The target was a four helix bundle protein from unclassified Candidatus Saccharibacteria.

Target sequence: MNISQIKAQKLEDRMMVFAVSCIDLARNTSKTAENKVILNQLVRAASSVGANYTEANNAISKLDFRNKLYIAKKEAEESRYWLRLLGMSNPEVETAELVNESTELLLILQKSVSTLKNGN

Starting nanobody, numbered sequentially along the chain: QVQLVESGGGSVQAGGSLRLSCAASGSLIRILLMGWYRQAPGKQRELVAAITSSGSTQYADFVKGRFTISRDNAKNTVYLQMNSLKPEDTAVYYCKARVTRESNPDYLYSYWGQGTQVTVSS

Predicted starting complex, target first:
């Protein structure tokens, strides 16, 4: 694999770890009615970050790549929202590390989307 | 850096009262949530009470109306009024704050105080 493919694989792996960590968080959070809603949305969004990024890396066109990357970015934004909501409504649930990881993933994806939009 | 300074701990007989205080200091921060946790020897640290910047409160089930959390936003201080104390309330009580910083508002940081001992004798 070339350097670009290694970087993509490392980011895919990082996104997989993020999704697994959100699943583990969900398993360890109390299942009140409101929490079931928040956790369902979190797991869906968190797993979708890596799914869409992987799809972007297998895109057949530049436009398809950009569109899938944008979706991955949107899912990272949504994941961060649900994590913040969970932590504010459940003081005992430690969310800071995952909020911060979702922020890092969002910024990586945001930079990549912005670069493509500007014709780089 | 954020510092949390706890005070008000001590020894009291069962049925007595104590009031814990936790003052948060630091510049260019926004406190989202503050709370009290406790840890008895050989036991896991557990939530006692928490309060958001908007005033919403949450209490552990074992509190059963005996404790009240409150805050003074002007002083960045939270209080835990503990009434009807029982020997099983004996623990080190820790203040925790969840904050954002003005320079990095999308990131969360958690800070803990040093702990204050509460001892309830029968």
């Amino acid at each position: 694999m070339n350097i670009s493919q290694i970087k993509a694989q490392k980011l895919e792996d990082r996104m997989m770890v993020f999704a697994v960590s959100c699943i583990d968080l969900a398993r360890n959070t109390s299942k009140t009615a409101e929490n079931k809603v928040i956790l369902n949305q979190l797991v869906r969004a968190a797993s979708s970050v890596g799914a869409n990024y992987t799809e972007a890396n297998n895109a057949i066109s530049k436009l398809d790549f950009r569109n899938k990357l944008y979706i991955a970015k949107k899912e990272a934004e949504e994941s961060r929202y649900w994590l913040r909501l969970l932590g504010m409504s459940n003081p005992e649930v430690e969310t800071a590390e995952l909020v911060n990881e979702s922020t890092e993933l969002l910024l990586i994806l945001q930079k990549s989307v912005s670069t493509l939009k500007n014709g780089n | 850096q954020v510092q949390l300074v706890e005070s008000g701990g001590g020894s009291v007989q069962a049925g007595g009262s104590l009031r814990l205080s936790c003052a948060a200091s630091g510049s260019l921060i926004r406190i989202l949530l503050m709370g009290w946790y406790r840890q008895a020897p050989g036991k896991q640290r557990e939530l006692v009470a928490a309060i958001t910047s908007s005033g919403s409160t949450q209490y552990a089930d074992f509190v059963k109306g005996r404790f009240t959390i409150s805050r003074d936003n002007a002083k960045n201080t939270v209080y835990l009024q503990m009434n009807s104390l029982k020997p099983e309330d004996t623990a080190v009580y820790y203040c925790k704050a969840r904050v954002t910083r003005e320079s990095n508002p999308d990131y969360l940081y958690s800070y803990w105080g040093q702990g204050t001992q509460v001892t309830v004798s029968s």

All structures and binding effects below were computed and would need confirmation by experiment.

## Round 1

Binding with Q to N at position 58, R to K at 98 and L to V at 108 was predicted to worsen greatly, so the starting design remained the parent (the best design so far). In the parent, Q58 in CDR2 lay against target P91. In CDR3, R98 hydrogen-bonded to the backbone of target G87, P91 and V93, and L108 rested on target A96 and V99. The variant could not be placed reliably, leaving the cause unresolved.

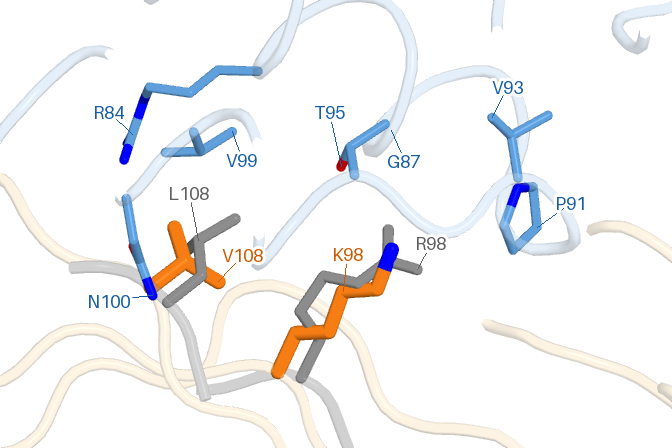
R to K at 98 and L to V at 108 near target G87, P91 and V99, with old side chains gray, new ones orange and target residues blue. Dashes in these pictures mark polar contacts in a single prediction; some don't hold up in repeat predictions, and the text doesn't count them.

## Round 2

The predicted effect of Q to R at position 58 and D to L at 106 was an improvement, and both were carried forward. R58 retained target P91 while adding a salt bridge to target E92 and a hydrogen bond to the backbone of target S89. In CDR3, L106 gave up the salt bridge to target R80 but packed against target R80 and T103, hydrogen-bonding to both through backbone. Either change could have supplied the gain.

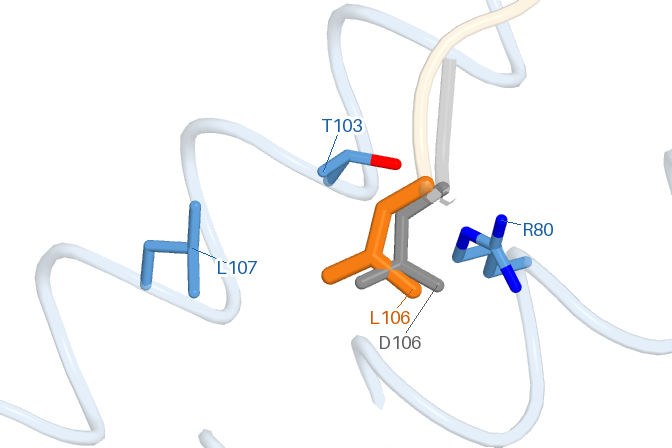
D to L at 106, with target R80, T103 and L107.

## Round 3

The complex bearing L to T at position 33 and R to L at 98 was predicted to be much looser than the parent's, and was discarded. T33 in CDR1 still touched target P91, but L98, unable to replace arginine's hydrogen bonds to target G87 and V93, only grazed target A96. Losing that anchor may explain why the binder shifted.

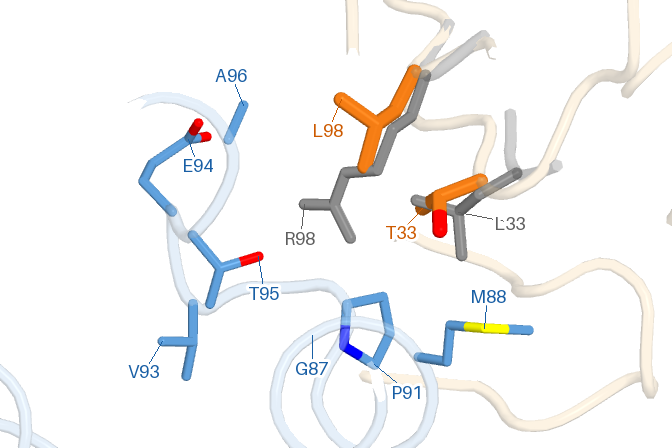
R to L at 98 and L to T at 33, with target G87, P91, V93 and A96.

## Round 4

Changing Y to R at position 107, L to T at 108 and S to W at 110 made the binder far inferior in predicted binding, and the parent stood. Its Y107 had lain along target N100, T103 and E104, while its S110 brushed target E94 and A96. No dependable pose emerged from these CDR3 changes, so none could be singled out.

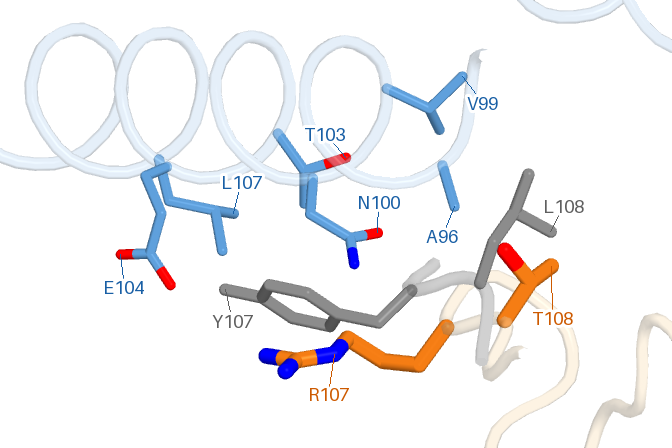
Y to R at 107 and L to T at 108, overlaid on the parent's pose beside target V99, N100 and E104.

## Round 5

For R to D at position 58, Y to F at 107 and S to N at 110, the computed verdict was strongly detrimental, and none was kept. Aspartate would put a negative charge where R58 had paired with target E92, and phenylalanine lacks the hydroxyl available to bond with target E104. Without a trustworthy pose, these explanations remained conjectural.

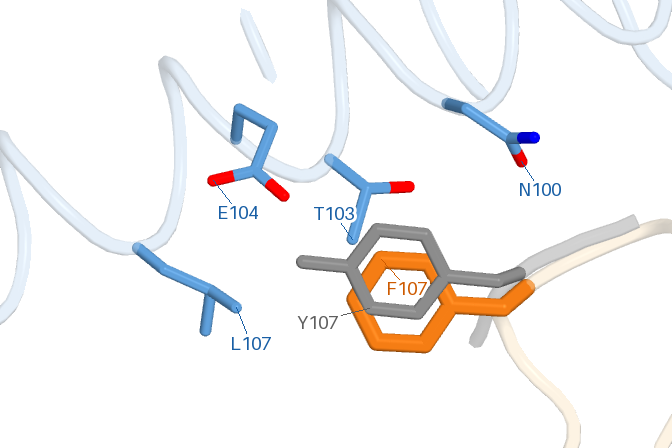
Y to F at 107, overlaid on the parent's pose beside target N100, T103 and E104.

## Round 6

Changing R to K at position 58, R to L at 98 and L to E at 108 was predicted to help, and this variant became the parent. K58 preserved the salt bridge to target E92 but not the bond to target S89. L98 again forfeited its hydrogen bonds. E108, however, formed a salt bridge with target R84 while keeping contact with target V99 and the backbone hydrogen bond to target N100. The new charge pair plausibly outweighed the losses.

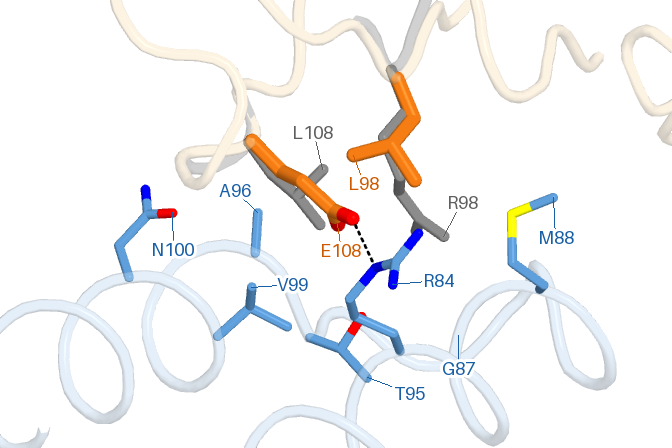
L to E at 108 and R to L at 98, with target R84, G87, V99 and N100.

## Round 7

Binding with L to S at position 32, K to I at 58 and L to R at 98 was predicted to worsen, so the parent was retained. S32 in CDR1 offered target M88 less nonpolar surface, and I58 lost the salt bridge to target E92. R98 regained a hydrogen bond to the backbone of target G87, apparently too little to compensate.

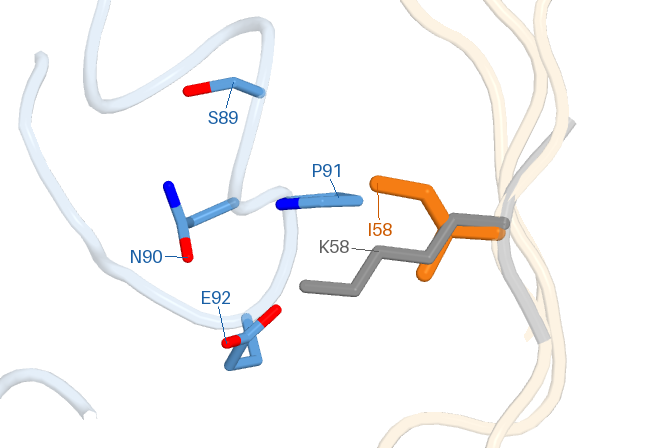
K to I at 58, with target P91 and E92.

## Round 8

The computed effect of L to F at position 32, E to K at 108 and Y to H at 109 was a large reduction in binding, and all were dropped. The parent's L32 met target M88, while its Y109 in CDR3 scarcely reached the target. Lysine at 108 might have been repelled by target R84, but the variant's placement was too uncertain to tell.

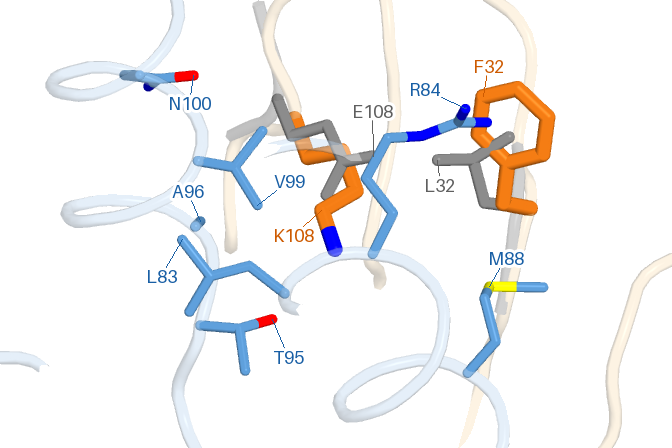
E to K at 108 and L to F at 32, overlaid on the parent's pose beside target R84, M88 and V99.

## Round 9

The complex carrying T to D at position 52 and L to H at 106 was modelled as far looser, leaving the parent in place. D52 in CDR2 still met target M88, setting a charge against a nonpolar side chain. H106 kept the backbone hydrogen bond to target T103 but lost the packing there and its contact with target R80. Both changes may have been costly.

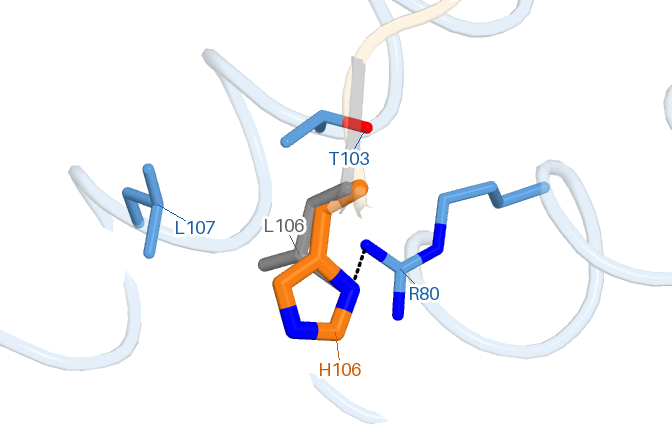
L to H at 106, with target R80 and T103.

## Round 10

Changing Y to F at positions 107 and 109 and S to V at 110 left predicted binding on par with the parent, which was kept. F107 covered target N100, T103 and E104 as tyrosine had, and also reached target L107, suggesting that the ring mattered more than the hydroxyl. F109 lost its marginal contacts, and V110 remained peripheral.

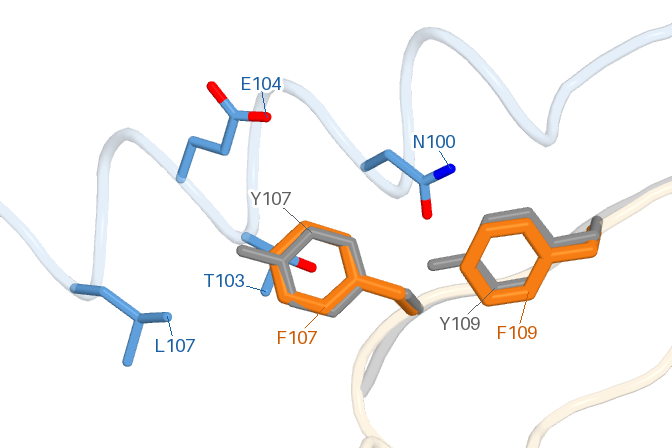
Y to F at 107 and 109, with target N100, T103, E104 and L107.

## Round 11

For T to P at position 57 and V to I at 99, the computed verdict was inconsequential, and the parent stayed. Neither position, in CDR2 and CDR3 respectively, touched the target consistently before or after. Binder T52 lost contact with target M88 at no evident cost.

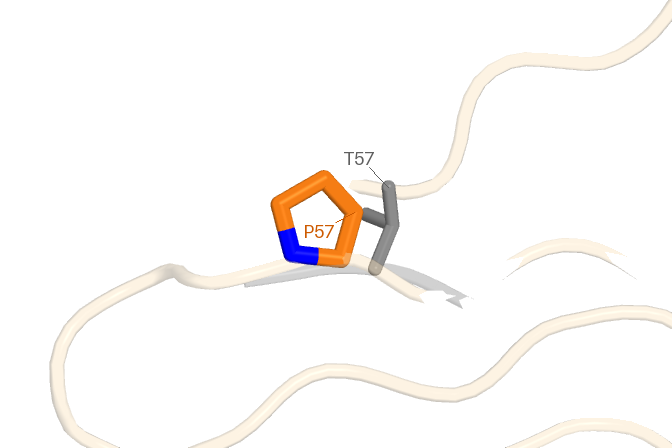
T to P at 57, with no target residue near enough to draw.

## Round 12

Changing T to N at position 52, K to Q at 58 and R to F at 101 was predicted to hurt badly, and none was adopted. The binder docked differently: N52 moved from target M88 to target L107 and K111, and Q58 from target P91 and E92 to target T103, L106 and L107. Position 101 in CDR3 stayed clear of the target. Losing the charge pair with target E92 may have encouraged the move.

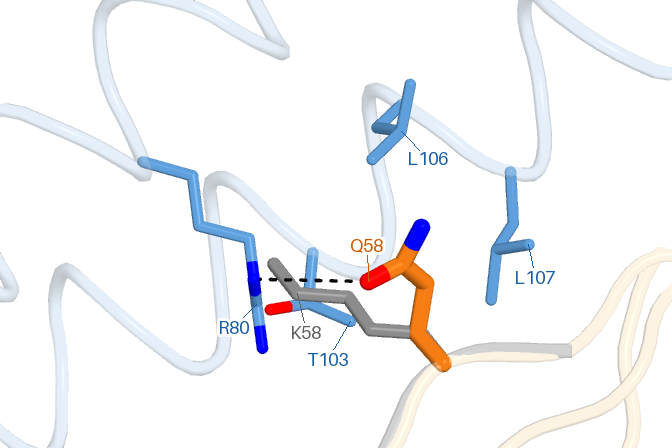
K to Q at 58, with the old binder overlaid on the new pose beside target T103, L106 and L107.

## Round 13

Binding with L to T at position 33, T to P at 57 and V to I at 99 was predicted to improve, and all three entered the parent. The latter two again made no steady contact and had been neutral together in round 11, which pointed to T33. It touched target M88 as well as P91, and the smaller side chain seemingly let its neighbours resettle. Binder S53 gained a backbone-to-backbone hydrogen bond with target M88, T52 moved from target M88 to P91, and framework Y37 met target E92, although binder L47 and K58 left target P91. The contrast with round 3 suggested that the benefit depended on the surrounding sequence.

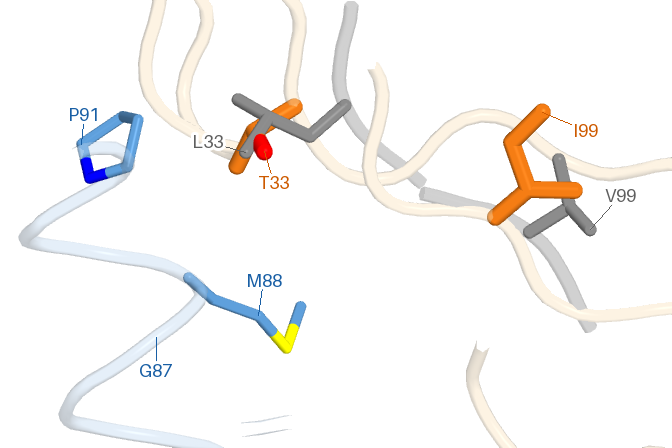
L to T at 33 and V to I at 99, with target G87, M88 and P91.

## Round 14

The predicted effect of L to Y at position 32, L to F at 98 and Y to F at 107 was a steep reduction in binding, so the parent stood. No credible pose was found. Since F107 had been tolerated in round 10, crowding by the new rings at 32 and 98, near target M88 and G87, was a possible cause.

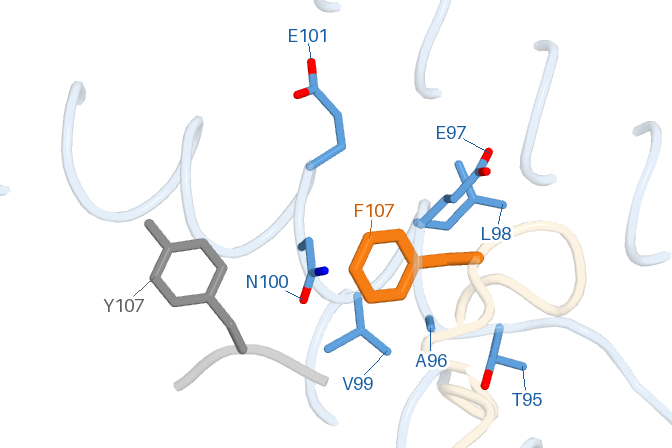
Y to F at 107, overlaid on the parent's pose, with target A96, V99 and N100.

## Round 15

The complex with T to L at position 33, L to D at 106 and E to L at 108 was predicted to be much looser, and these reversions were rejected. D106 recovered its salt bridge to target R80, but L108 lost the one to target R84. L33 no longer touched target M88, and the contacts gained by binder Y37, T52 and S53 in round 13 disappeared. Together these losses probably outweighed the restored charge pair.

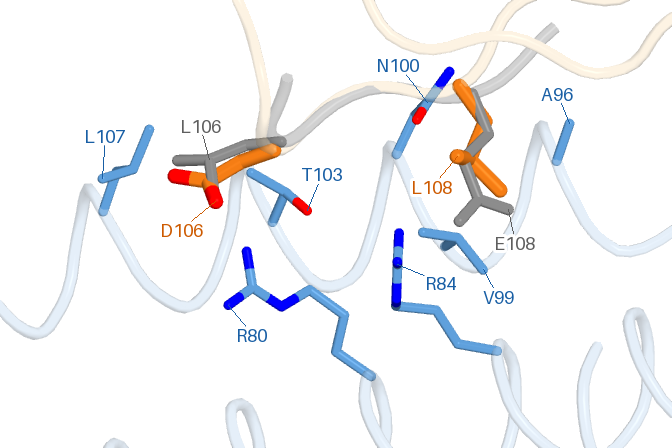
E to L at 108 and L to D at 106, with target R80, R84 and T103.

## Round 16

Changing S to I at position 53 and E to D at 108 left the binder level with the parent in predicted binding, and neither was taken forward. I53 in CDR2 kept the packing and hydrogen bond with target M88, a bond that uses only backbone atoms. The shorter D108 still paired with target R84, suggesting that charge mattered more than length.

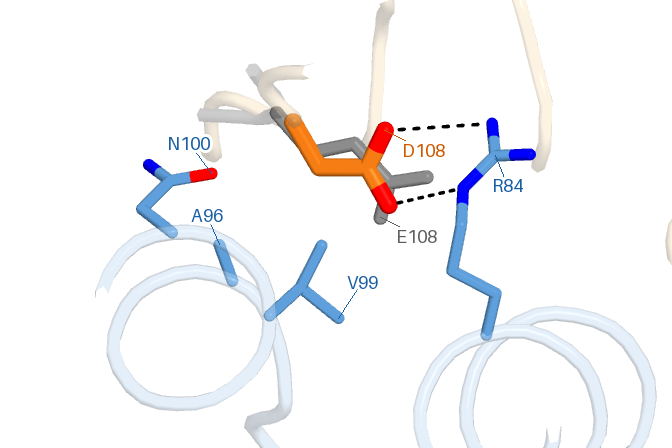
E to D at 108, with target R84, A96, V99 and N100.

## Round 17

For T to P at position 52, L to F at 106 and S to A at 110, the computed verdict was highly detrimental, and the parent was retained. P52 lost its packing on target S89 and P91, and neighbouring S53 detached from target M88, perhaps because proline constrained the loop. F106 kept its backbone hydrogen bonds but no longer packed on target T103. A110 could not replace the serine's hydrogen bond to target E94.

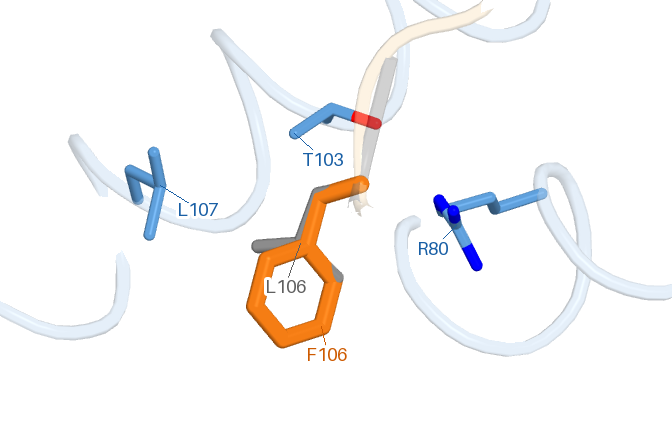
L to F at 106, with target R80, T103 and L107.

## What the predictions favored

The best design came from round 13 and was predicted to bind far better than the start, with a confidently modelled interface. It carried the new residues T33, P57, K58, L98, I99, L106 and E108.

Final sequence: QVQLVESGGGSVQAGGSLRLSCAASGSLIRILTMGWYRQAPGKQRELVAAITSSGSPKYADFVKGRFTISRDNAKNTVYLQMNSLKPEDTAVYYCKALITRESNPLYEYSYWGQGTQVTVSS

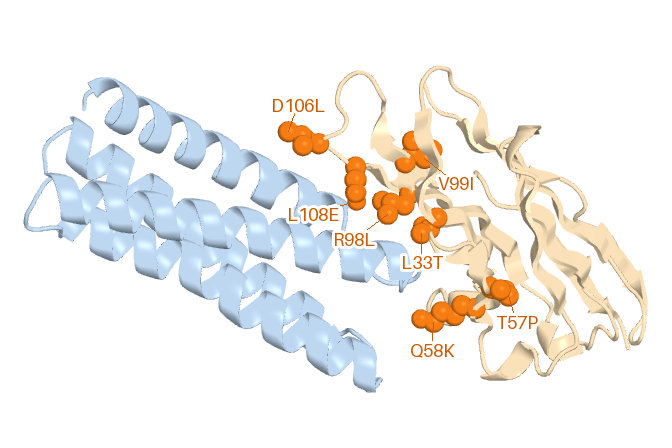
The final complex, with the target pale blue, the binder pale orange and side chains that differ from the start as orange spheres.

Around target M88 to E94, the predictions favored compact, uncharged side chains at binder positions 32, 33 and 52 (L, T and T), a backbone hydrogen bond from 53, and K or R at 58 opposite target E92. Binder Y37 and K96, never varied, bonded to the backbone of target P91, and K96 also paired with target E94. Along the target's helices, the predictions favored leucine at binder 106, an aromatic ring at 107, and E or D at 108 opposite target R84. Arginine at 98 was dispensable in designs with an acidic residue at 108.

Because changes came in groups, the features to avoid were less certain. Poorer predictions accompanied loss of the positive charge at binder 58, lysine at 108, aromatic rings at 32, 98 or 106, and replacement of T52 by D, N or P.